# Reading a minibinder's interface with a Sphingomonas peptidase-family protein

Let us begin with a tryptophan. It sits on a helix of our target, a peptidase S24/S26A/S26B/S26C domain-containing protein from Sphingomonas, and offers its broad indole ring to a 65-residue minibinder. Every structure and outcome we will discuss comes from computation, and none has been checked at the bench.

Here is the target: MAAEQLDLVGIQQIDLAYGMGATFADGPVESELLRFPRSWVQAITSSPPALLTWASGRGDSMAPTIHDGDIVLLDRSQRQILEQDALWAFTVGDLGAIKRLRVKGDRVVILSDNPSVPPDEEPANEVNIVARVIFIGRRT

And here is the starting binder: MKLIKLSNEEFVEVFKAFKKFDGSFVEKGSNALFHFSEDDIYIDYDKLSEEMQKTFDKVIEKVNQ

Structure prediction before any mutation:
């Protein structure tokens, strides 16, 4: 048997427009896995690949940080806001988004990087944290 | 825009160095910094500050010694 080659890991991919507005069980089929070298994943995070998800961004509310069609890596092992102004994937009701979140007492301030989009605010118990954004890539 | 193709080892070492350099690198430093085309990954060198460009250059030189 030949020596081991590039050690790849498969990571789930979803479309944010559909995956965040529905349960992750309604996301893309398993044939949508992206293969990455394990060393790349390990450089980015110590989280297990099974808890990672690639998502495609939609719209320009997070410009210039995230543009339409960018891919972001979501870490589902992180579901608690322990740092202010980090990027999170979350839902409010059936609506999902990627935004910066700031905890203010029992409320969450929802911040868009695009200065044309005003801040929003929700009761913390209505914001379902799905994952932290830990990497942003741009398709060329 | 100046896209530089990175080998697997180059990406790993560059990413590690940038993470040490700026703990908020993911949220700010990755503002369209990395590009994907097919199976290749590139870095947009022009988006790096002068200090980060120097760090990048040192890392690439070391990896390729």
């Amino acid at each position: 048997m030949a020596a081991e080659q590039l050690d790849l890991v498969g990571i789930q991919q979803i479309d944010l427009a559909y995956g965040m507005g529905a349960t992750f069980a309604d996301g893309p089929v398993e044939s949508e896995l992206l293969r990455f070298p394990r060393s790349w994943v390990q450089a980015i995070t110590s989280s297990p690949p099974a808890l990672l998800t690639w998502a495609s961004g939609r719209g320009d509310s997070m410009a210039p940080t995230i543009h339409d069609g960018d891919i972001v890596l979501l870490d589902r092992s992180q579901r608690q806001i322990l740092e202010q102004d980090a990027l999170w994937a979350f839902t409010v009701g059936d609506l999902g988004a990627i935004k910066r979140l700031r905890v203010k007492g029992d409320r969450v301030v929802i911040l868009s990087d695009n200065p044309s989009v005003p801040p929003d605010e929700e009761p913390a118990n209505e914001v379902n944290i799905v994952a932290r954004v830990i990497f942003i890539g741009r398709r060329t | 825009m100046k896209l530089i193709k990175l080998s697997n080892e180059e990406f790993v070492e560059v990413f590690k160095a940038f993470k040490k350099f700026d703990g908020s690198f993911v949220e700010k430093g990755s503002n369209a910094l990395f590009h994907f085309s097919e199976d290749d990954i590139y870095i947009d060198y022009d988006k790096l500050s002068e200090e980060m460009q120097k760090t990048f250059d040192k890392v690439i030189e070391k990896v390729n010694q």

Our tryptophan is target Trp40. The binder's first helix meets it with Asn8, Phe11 and Val12, joined by Phe36 and Ile41 from the binder's strands. Nearby, binder Phe34 and Phe36 pair backbone to backbone with the target around Arg138.

Each candidate is made by changing the incumbent, the best binder so far, and is then compared with it. Try to call each result before we reach it.

## 1. Phe11 to Tyr

We change Phe11 to Tyr in the binder's first helix, where the phenyl ring rests against target Trp40 and Phe135.

The candidate ranks far lower, and we keep the starting design. No reliable bound arrangement emerges, so there are no new contacts to read. Tyrosine adds only a hydroxyl, but that group needs room and a hydrogen-bond partner, and this nonpolar spot may offer neither.

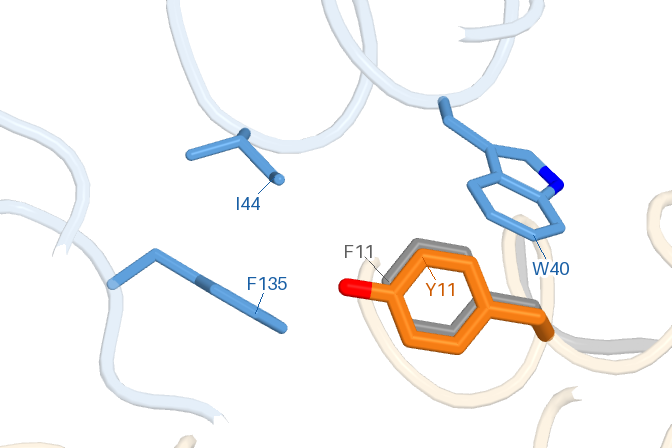
Phe11 to Tyr, with the variant laid onto the earlier design's pose, showing the old side chain in gray, the new one in orange, and target Trp40, Ile44 and Phe135 in blue. Throughout, dashed lines are the polar contacts of just the one model drawn; only those that persist from model to model count as bonds in the text.

## 2. Asn31 to Gly

Now we visit a binder loop and change Asn31 to Gly. The asparagine only grazes target Pro64 and Thr65.

Predicted binding is improved, making this the incumbent. Glycine grazes the same residues, but elsewhere binder Phe11 meets target Ile44, binder Ala32 meets target Ile136, and the backbone of binder Val26 hydrogen-bonds to target Arg100. Binder Lys19 loses its bond to the backbone of target Ile44. Glycine permits unusual backbone angles, which may let the loop settle more comfortably.

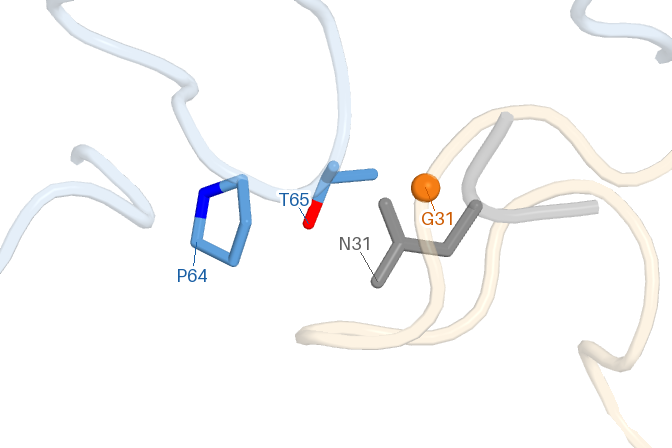
Asn31 to Gly, beside target Pro64 and Thr65.

## 3. Phe15 to Val

Back on the first helix, we change Phe15 to Val, replacing a ring that lies against target Ala43, Ile44 and Phe135.

This candidate is predicted to bind more tightly, so Val15 is carried forward with Gly31. Valine still covers target Ala43 and Ile44, while binder Phe25 now meets target Phe135 and pairs its backbone with target Ile136. Binder Phe11 leaves target Ile44, and binder His35 touches target Thr140 without its former hydrogen bond. Plausibly, the smaller side chain makes room for the loop bearing Phe25.

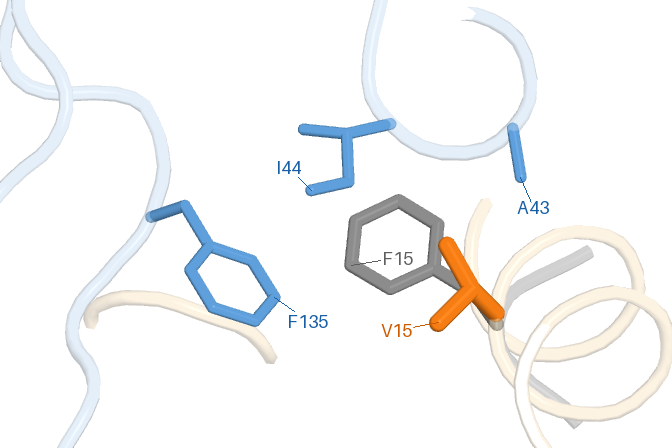
Phe15 to Val, with target Ala43, Ile44 and Phe135.

## 4. Glu27 to Ile

Consider Glu27 to Ile, in the binder loop. This glutamate formed a salt bridge with target Arg132 in the starting design, but in the incumbent it merely skims target Thr65 and Arg100.

The change is expected to reduce affinity, and the incumbent stays. Isoleucine makes the same faint contacts, binder Lys28 comes against target Arg100, and binder Phe25 loses its backbone bond to target Ile136. We may have removed a useful polar group without burying any nonpolar surface in return.

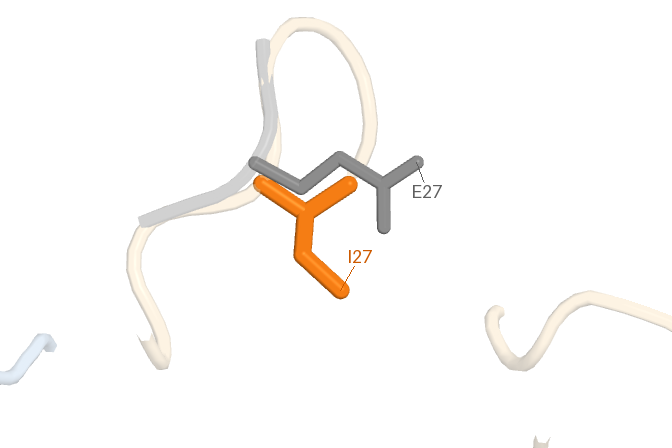
Glu27 to Ile, with no target residue near enough to draw.

## 5. Gly31 to Asn and Lys47 to Tyr

Two loop changes come together here, Gly31 to Asn and Lys47 to Tyr. The glycine lightly brushes target Pro64, Thr65 and Arg138, and the lysine holds its positive charge near that same arginine.

The pair ranks lower and is set aside. Asn31 just reaches target Thr65, and Tyr47 finds no lasting partner. Target Ile136 loses both its backbone bond with binder Phe25 and its contact with binder Ala32. Undoing the earlier glycine substitution is a reasonable suspect, although we cannot separate the two changes.

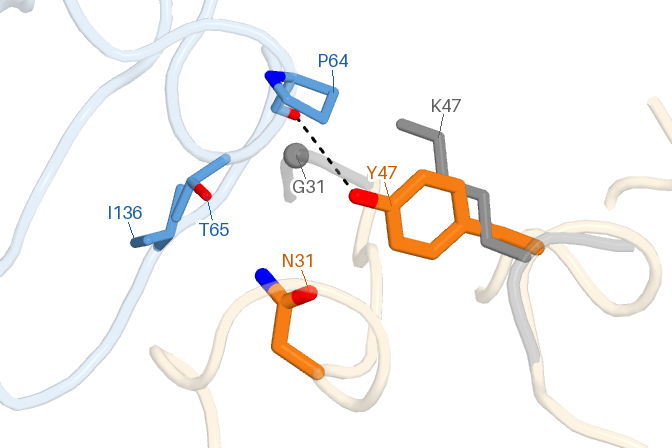
Gly31 to Asn and Lys47 to Tyr, with the old binder laid onto the new pose and target Pro64, Thr65 and Ile136 drawn.

## 6. Ala32 to Gly

Changing Ala32 to Gly removes a methyl group from a binder loop residue nestled against target Ile136, Gly137 and Arg138.

Predicted binding is essentially unchanged, and we retain alanine. Gly32 keeps only a glancing contact with target Arg138. Binder Phe25 gives up its backbone bond to target Ile136, while binder Gly31 gains one with target Thr65. Perhaps the gain offsets the losses.

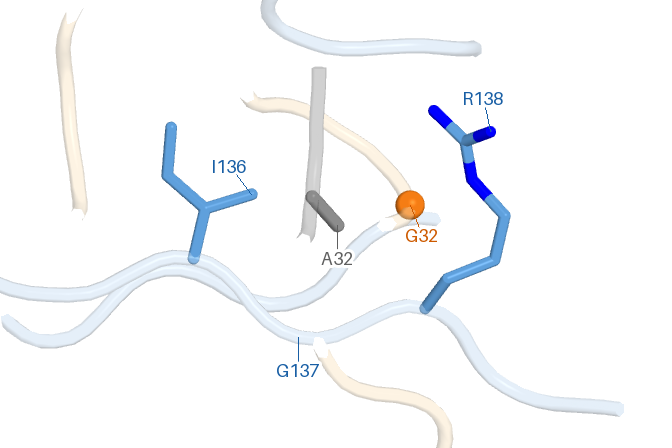
Ala32 to Gly, alongside target Ile136, Gly137 and Arg138.

## 7. Val15 to Met

What about Val15 to Met? The binder's valine sits against target Ala43 and Ile44, and methionine is also nonpolar, but longer and more flexible.

The candidate is predicted to bind more weakly, so valine remains. Methionine keeps both partners and extends to target Phe135, as phenylalanine did. Binder Phe11 regains target Ile44, but binder Val12 comes off target Trp40. Both larger residues at position 15 reach farther and fare worse than valine, suggesting that bulk here disturbs how the binder sits.

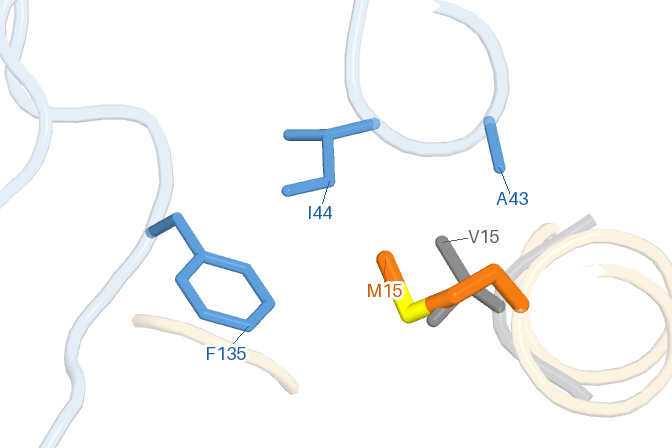
Val15 to Met, with target Ala43, Ile44 and Phe135.

## 8. Glu27 to Asp and Leu33 to Phe

In the binder loop, we combine Glu27 to Asp with Leu33 to Phe. The glutamate has marginal contact with target Thr65 and Arg100, as does the leucine with target Ile136.

Predicted binding is reduced, and neither change is kept. Asp27 stays just as peripheral, and Phe33 has no consistent target contact. Target Arg100 loses its bond to the backbone of binder Val26 and meets binder Lys28 instead. Preserving the negative charge does not protect this candidate, but either change could be responsible.

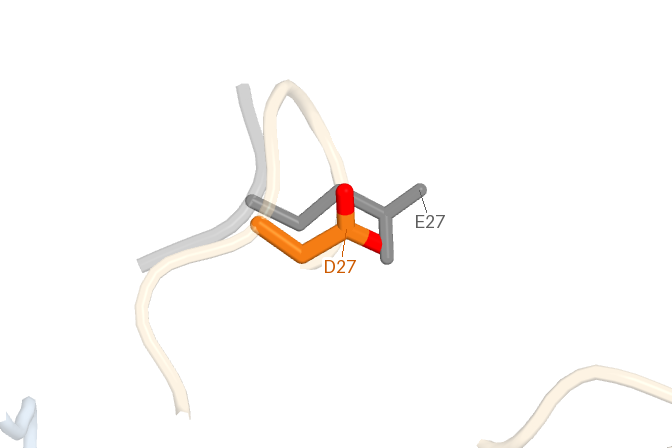
Glu27 to Asp, with no target residue within drawing distance.

## 9. Phe11 to Tyr

We return to Phe11 to Tyr, now in a binder carrying Val15 and Gly31. The phenylalanine still leans on target Trp40 and Phe135.

Once again predicted binding is sharply reduced, with no dependable placement on the target, and the incumbent holds. Seeing this in two backgrounds strengthens the inference that the hydroxyl itself is poorly accommodated.

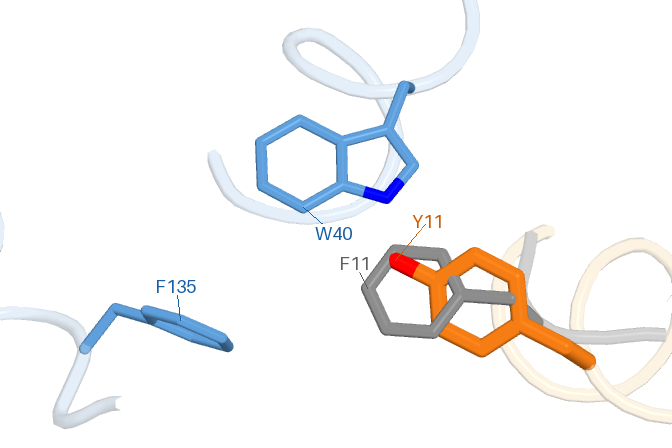
Phe11 to Tyr, next to target Trp40 and Phe135.

## 10. Lys47 to Glu

Here is a charge reversal, Lys47 to Glu. The binder's loop lysine lies near target Arg138, positive beside positive.

The two designs rank about level, so lysine stays. Glutamate removes the like-charge pairing but forms no persistent contact, and binder Phe25 loses its backbone bond to target Ile136. Water may screen these charges enough that they matter little. Notice, too, that the Phe25 bond has now vanished twice without a clear cost, so its loss alone is a weak explanation elsewhere.

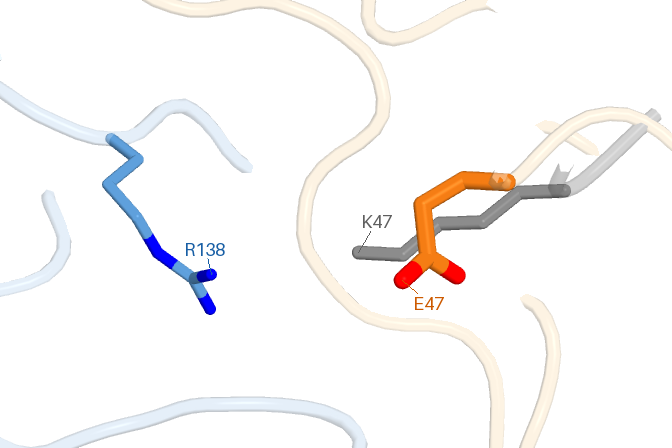
Lys47 to Glu, near target Arg138.

## 11. Gly31 to Tyr and Phe34 to Ser

This candidate pairs Gly31 to Tyr with Phe34 to Ser. The loop glycine skirts target Pro64, Thr65 and Arg138. The phenylalanine, on the binder's second strand, presses against target Phe135 and shares a backbone hydrogen bond with target Arg138.

It is predicted to bind much more weakly, and we discard it. Ser34 preserves the backbone bond but leaves target Phe135, while Tyr31 scarcely reaches target Thr65. The binder shifts: its Leu33 moves onto target Phe135, its Asn8 and Val12 leave target Trp40, and its Phe25 unpairs from target Ile136. Lost aromatic packing and a less pliable loop could both contribute.

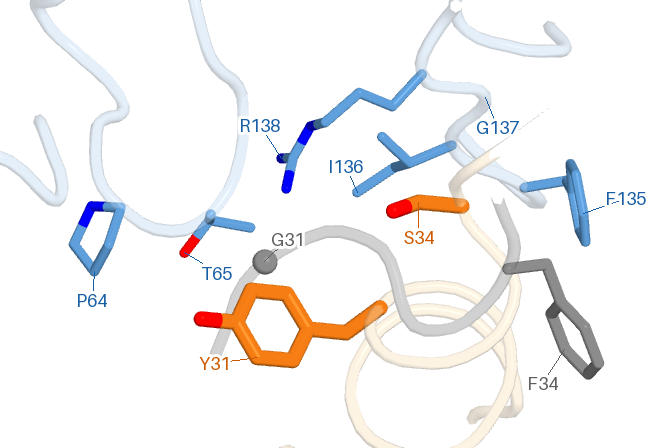
Phe34 to Ser and Gly31 to Tyr, among target Pro64, Thr65, Phe135, Ile136, Gly137 and Arg138.

## 12. Asn8 to His and Lys19 to Gln

At opposite ends of the binder's first helix, we change Asn8 to His and Lys19 to Gln. The asparagine touches target Trp40. The lysine, in the incumbent, lies along target Ile44 and hydrogen-bonds to the backbone of target Ala43 and Ile44.

Together they are expected to enhance affinity, and both enter the incumbent. His8 stays on target Trp40, and Gln19 keeps the hydrogen bonds without the packing against target Ile44. Binder Phe11 loses contact with target Phe135. A histidine ring may suit the indole, and a neutral amide may shed water more cheaply than a charged amine, but neither change can be credited alone.

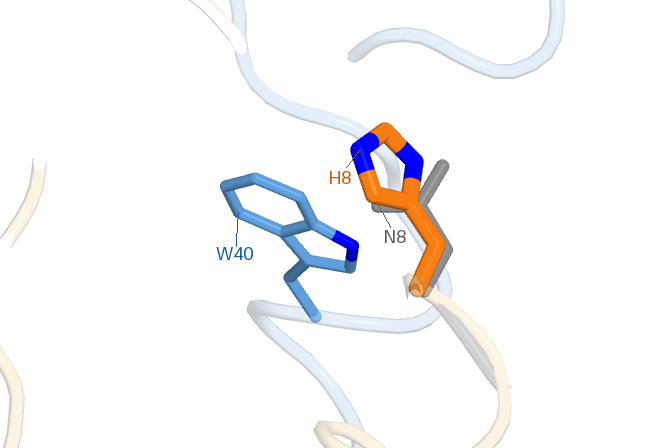
Asn8 to His, beside target Trp40.

## 13. Val15 to Met

With His8 and Gln19 in place, we revisit Val15 to Met. The binder's valine still covers target Ala43 and Ile44.

This time the candidate ranks far lower, leaving the incumbent intact. Methionine again adds target Phe135 to its partners. However, binder Lys16 leaves target Ala43, binder Gln19 loses its bond to target Ile44, and binder Phe25 loses its bond to target Ile136. The extra length probably displaces neighbouring parts of the interface.

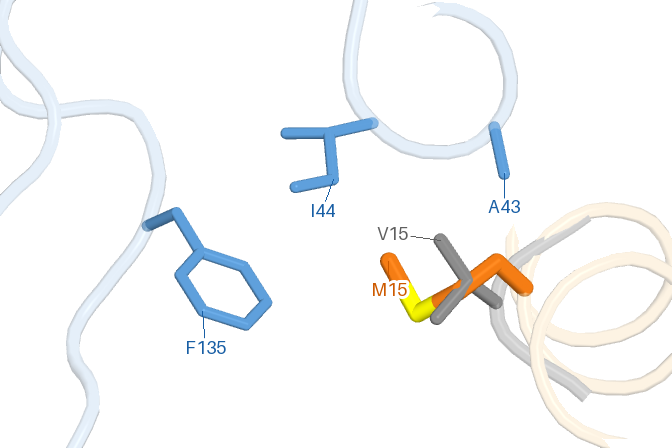
Val15 to Met, shown with target Ala43, Ile44 and Phe135.

## 14. Val26 to His

Now take Val26 to His. This binder loop valine contacts target Leu87, Val133, Ile134, Phe135 and Ile136, while its backbone hydrogen-bonds to target Arg100.

Expected affinity falls steeply, and we keep valine. Histidine retains the hydrogen bond, but of those nonpolar partners it holds only Leu87 and Ile136. New contacts from binder Phe11 to target Phe135 and from binder Lys28 to target Arg100 do not compensate. A flat, polar ring apparently fits this greasy patch less well than a compact, branched side chain.

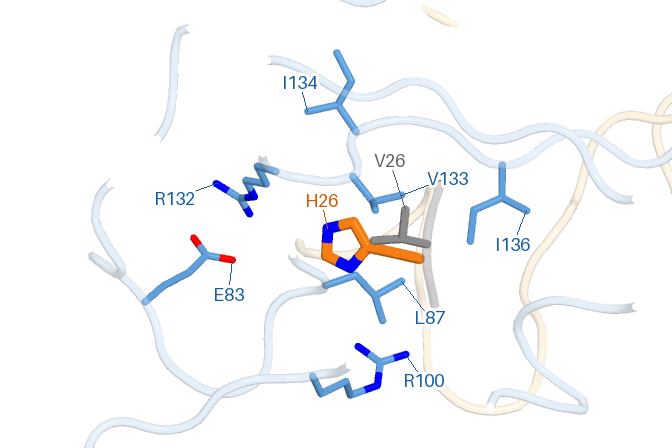
Val26 to His, with target Glu83, Leu87, Arg100, Arg132, Val133, Ile134 and Ile136.

## 15. Val12 to Lys

On the binder's first helix, we change Val12 to Lys. The valine rests on target Ser39 and Trp40.

Weaker binding is predicted, so the change is dropped. Lysine only brushes target Ser39 and Ala43, although binder Phe36 picks up a contact with the target's own Phe36. The likely cost is the loss of nonpolar cover for the tryptophan.

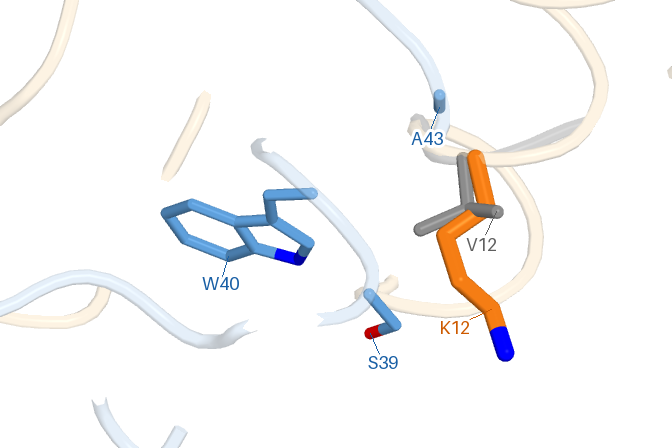
Val12 to Lys, near target Ser39, Trp40 and Ala43.

## 16. Glu27 to Leu

We turn to Glu27 to Leu, where the binder's glutamate still makes only slight contact with target Thr65 and Arg100.

Predicted binding is greatly reduced, and the incumbent stands. Leucine touches the same residues just as lightly. Target Arg100, though, loses its bond to the backbone of binder Val26 and now has the positive binder Lys28 against it. Every candidate replacing Glu27 brings that lysine onto that arginine, so glutamate may help orient the loop. Its direct contacts do not explain the effect.

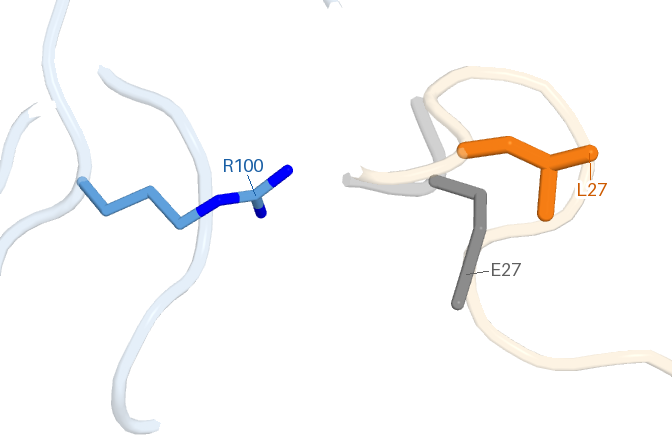
Glu27 to Leu, with target Arg100.

## What this target wants from a binder

Our best design is candidate 12, carrying Asn8 to His, Phe15 to Val, Lys19 to Gln and Asn31 to Gly. It ranks far higher than the start, and its interface is predicted with confidence.

Its sequence is: MKLIKLSHEEFVEVVKAFQKFDGSFVEKGSGALFHFSEDDIYIDYDKLSEEMQKTFDKVIEKVNQ

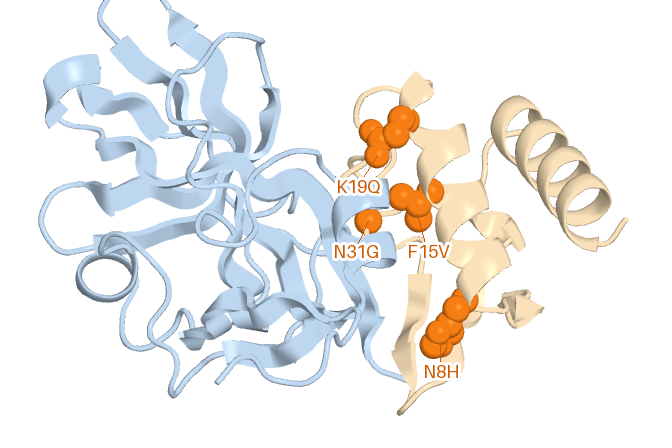
The whole final complex, with the target in pale blue, the binder in pale orange, and side chains that differ from the start as orange spheres.

Come back to the tryptophan. The predictions favor a binder helix that covers target Trp40 with phenylalanine at 11 and a nonpolar valine at 12, and meets target Ala43 and Ile44 with a compact valine at 15. Histidine at 8 and glutamine at 19 are favored as a pair.

Along the target strand, the favored binder tucks Val26 into the nonpolar patch, lays Phe25, Phe34 and Phe36 against target Phe135, and pairs their backbones with target Ile136, Arg138 and Thr140. Its connecting loop does best with glycine at 31 and glutamate at 27, though neither touches much. Trimming binder position 32 or reversing the charge at 47 makes little predicted difference.

The predictions argue against a hydroxyl on the binder's ring at 11, lysine at 12, extra bulk at 15, a polar ring at 26 and a greasy side chain at 27. They favor side chains sized to let the helix, loop and strand all sit on the target together.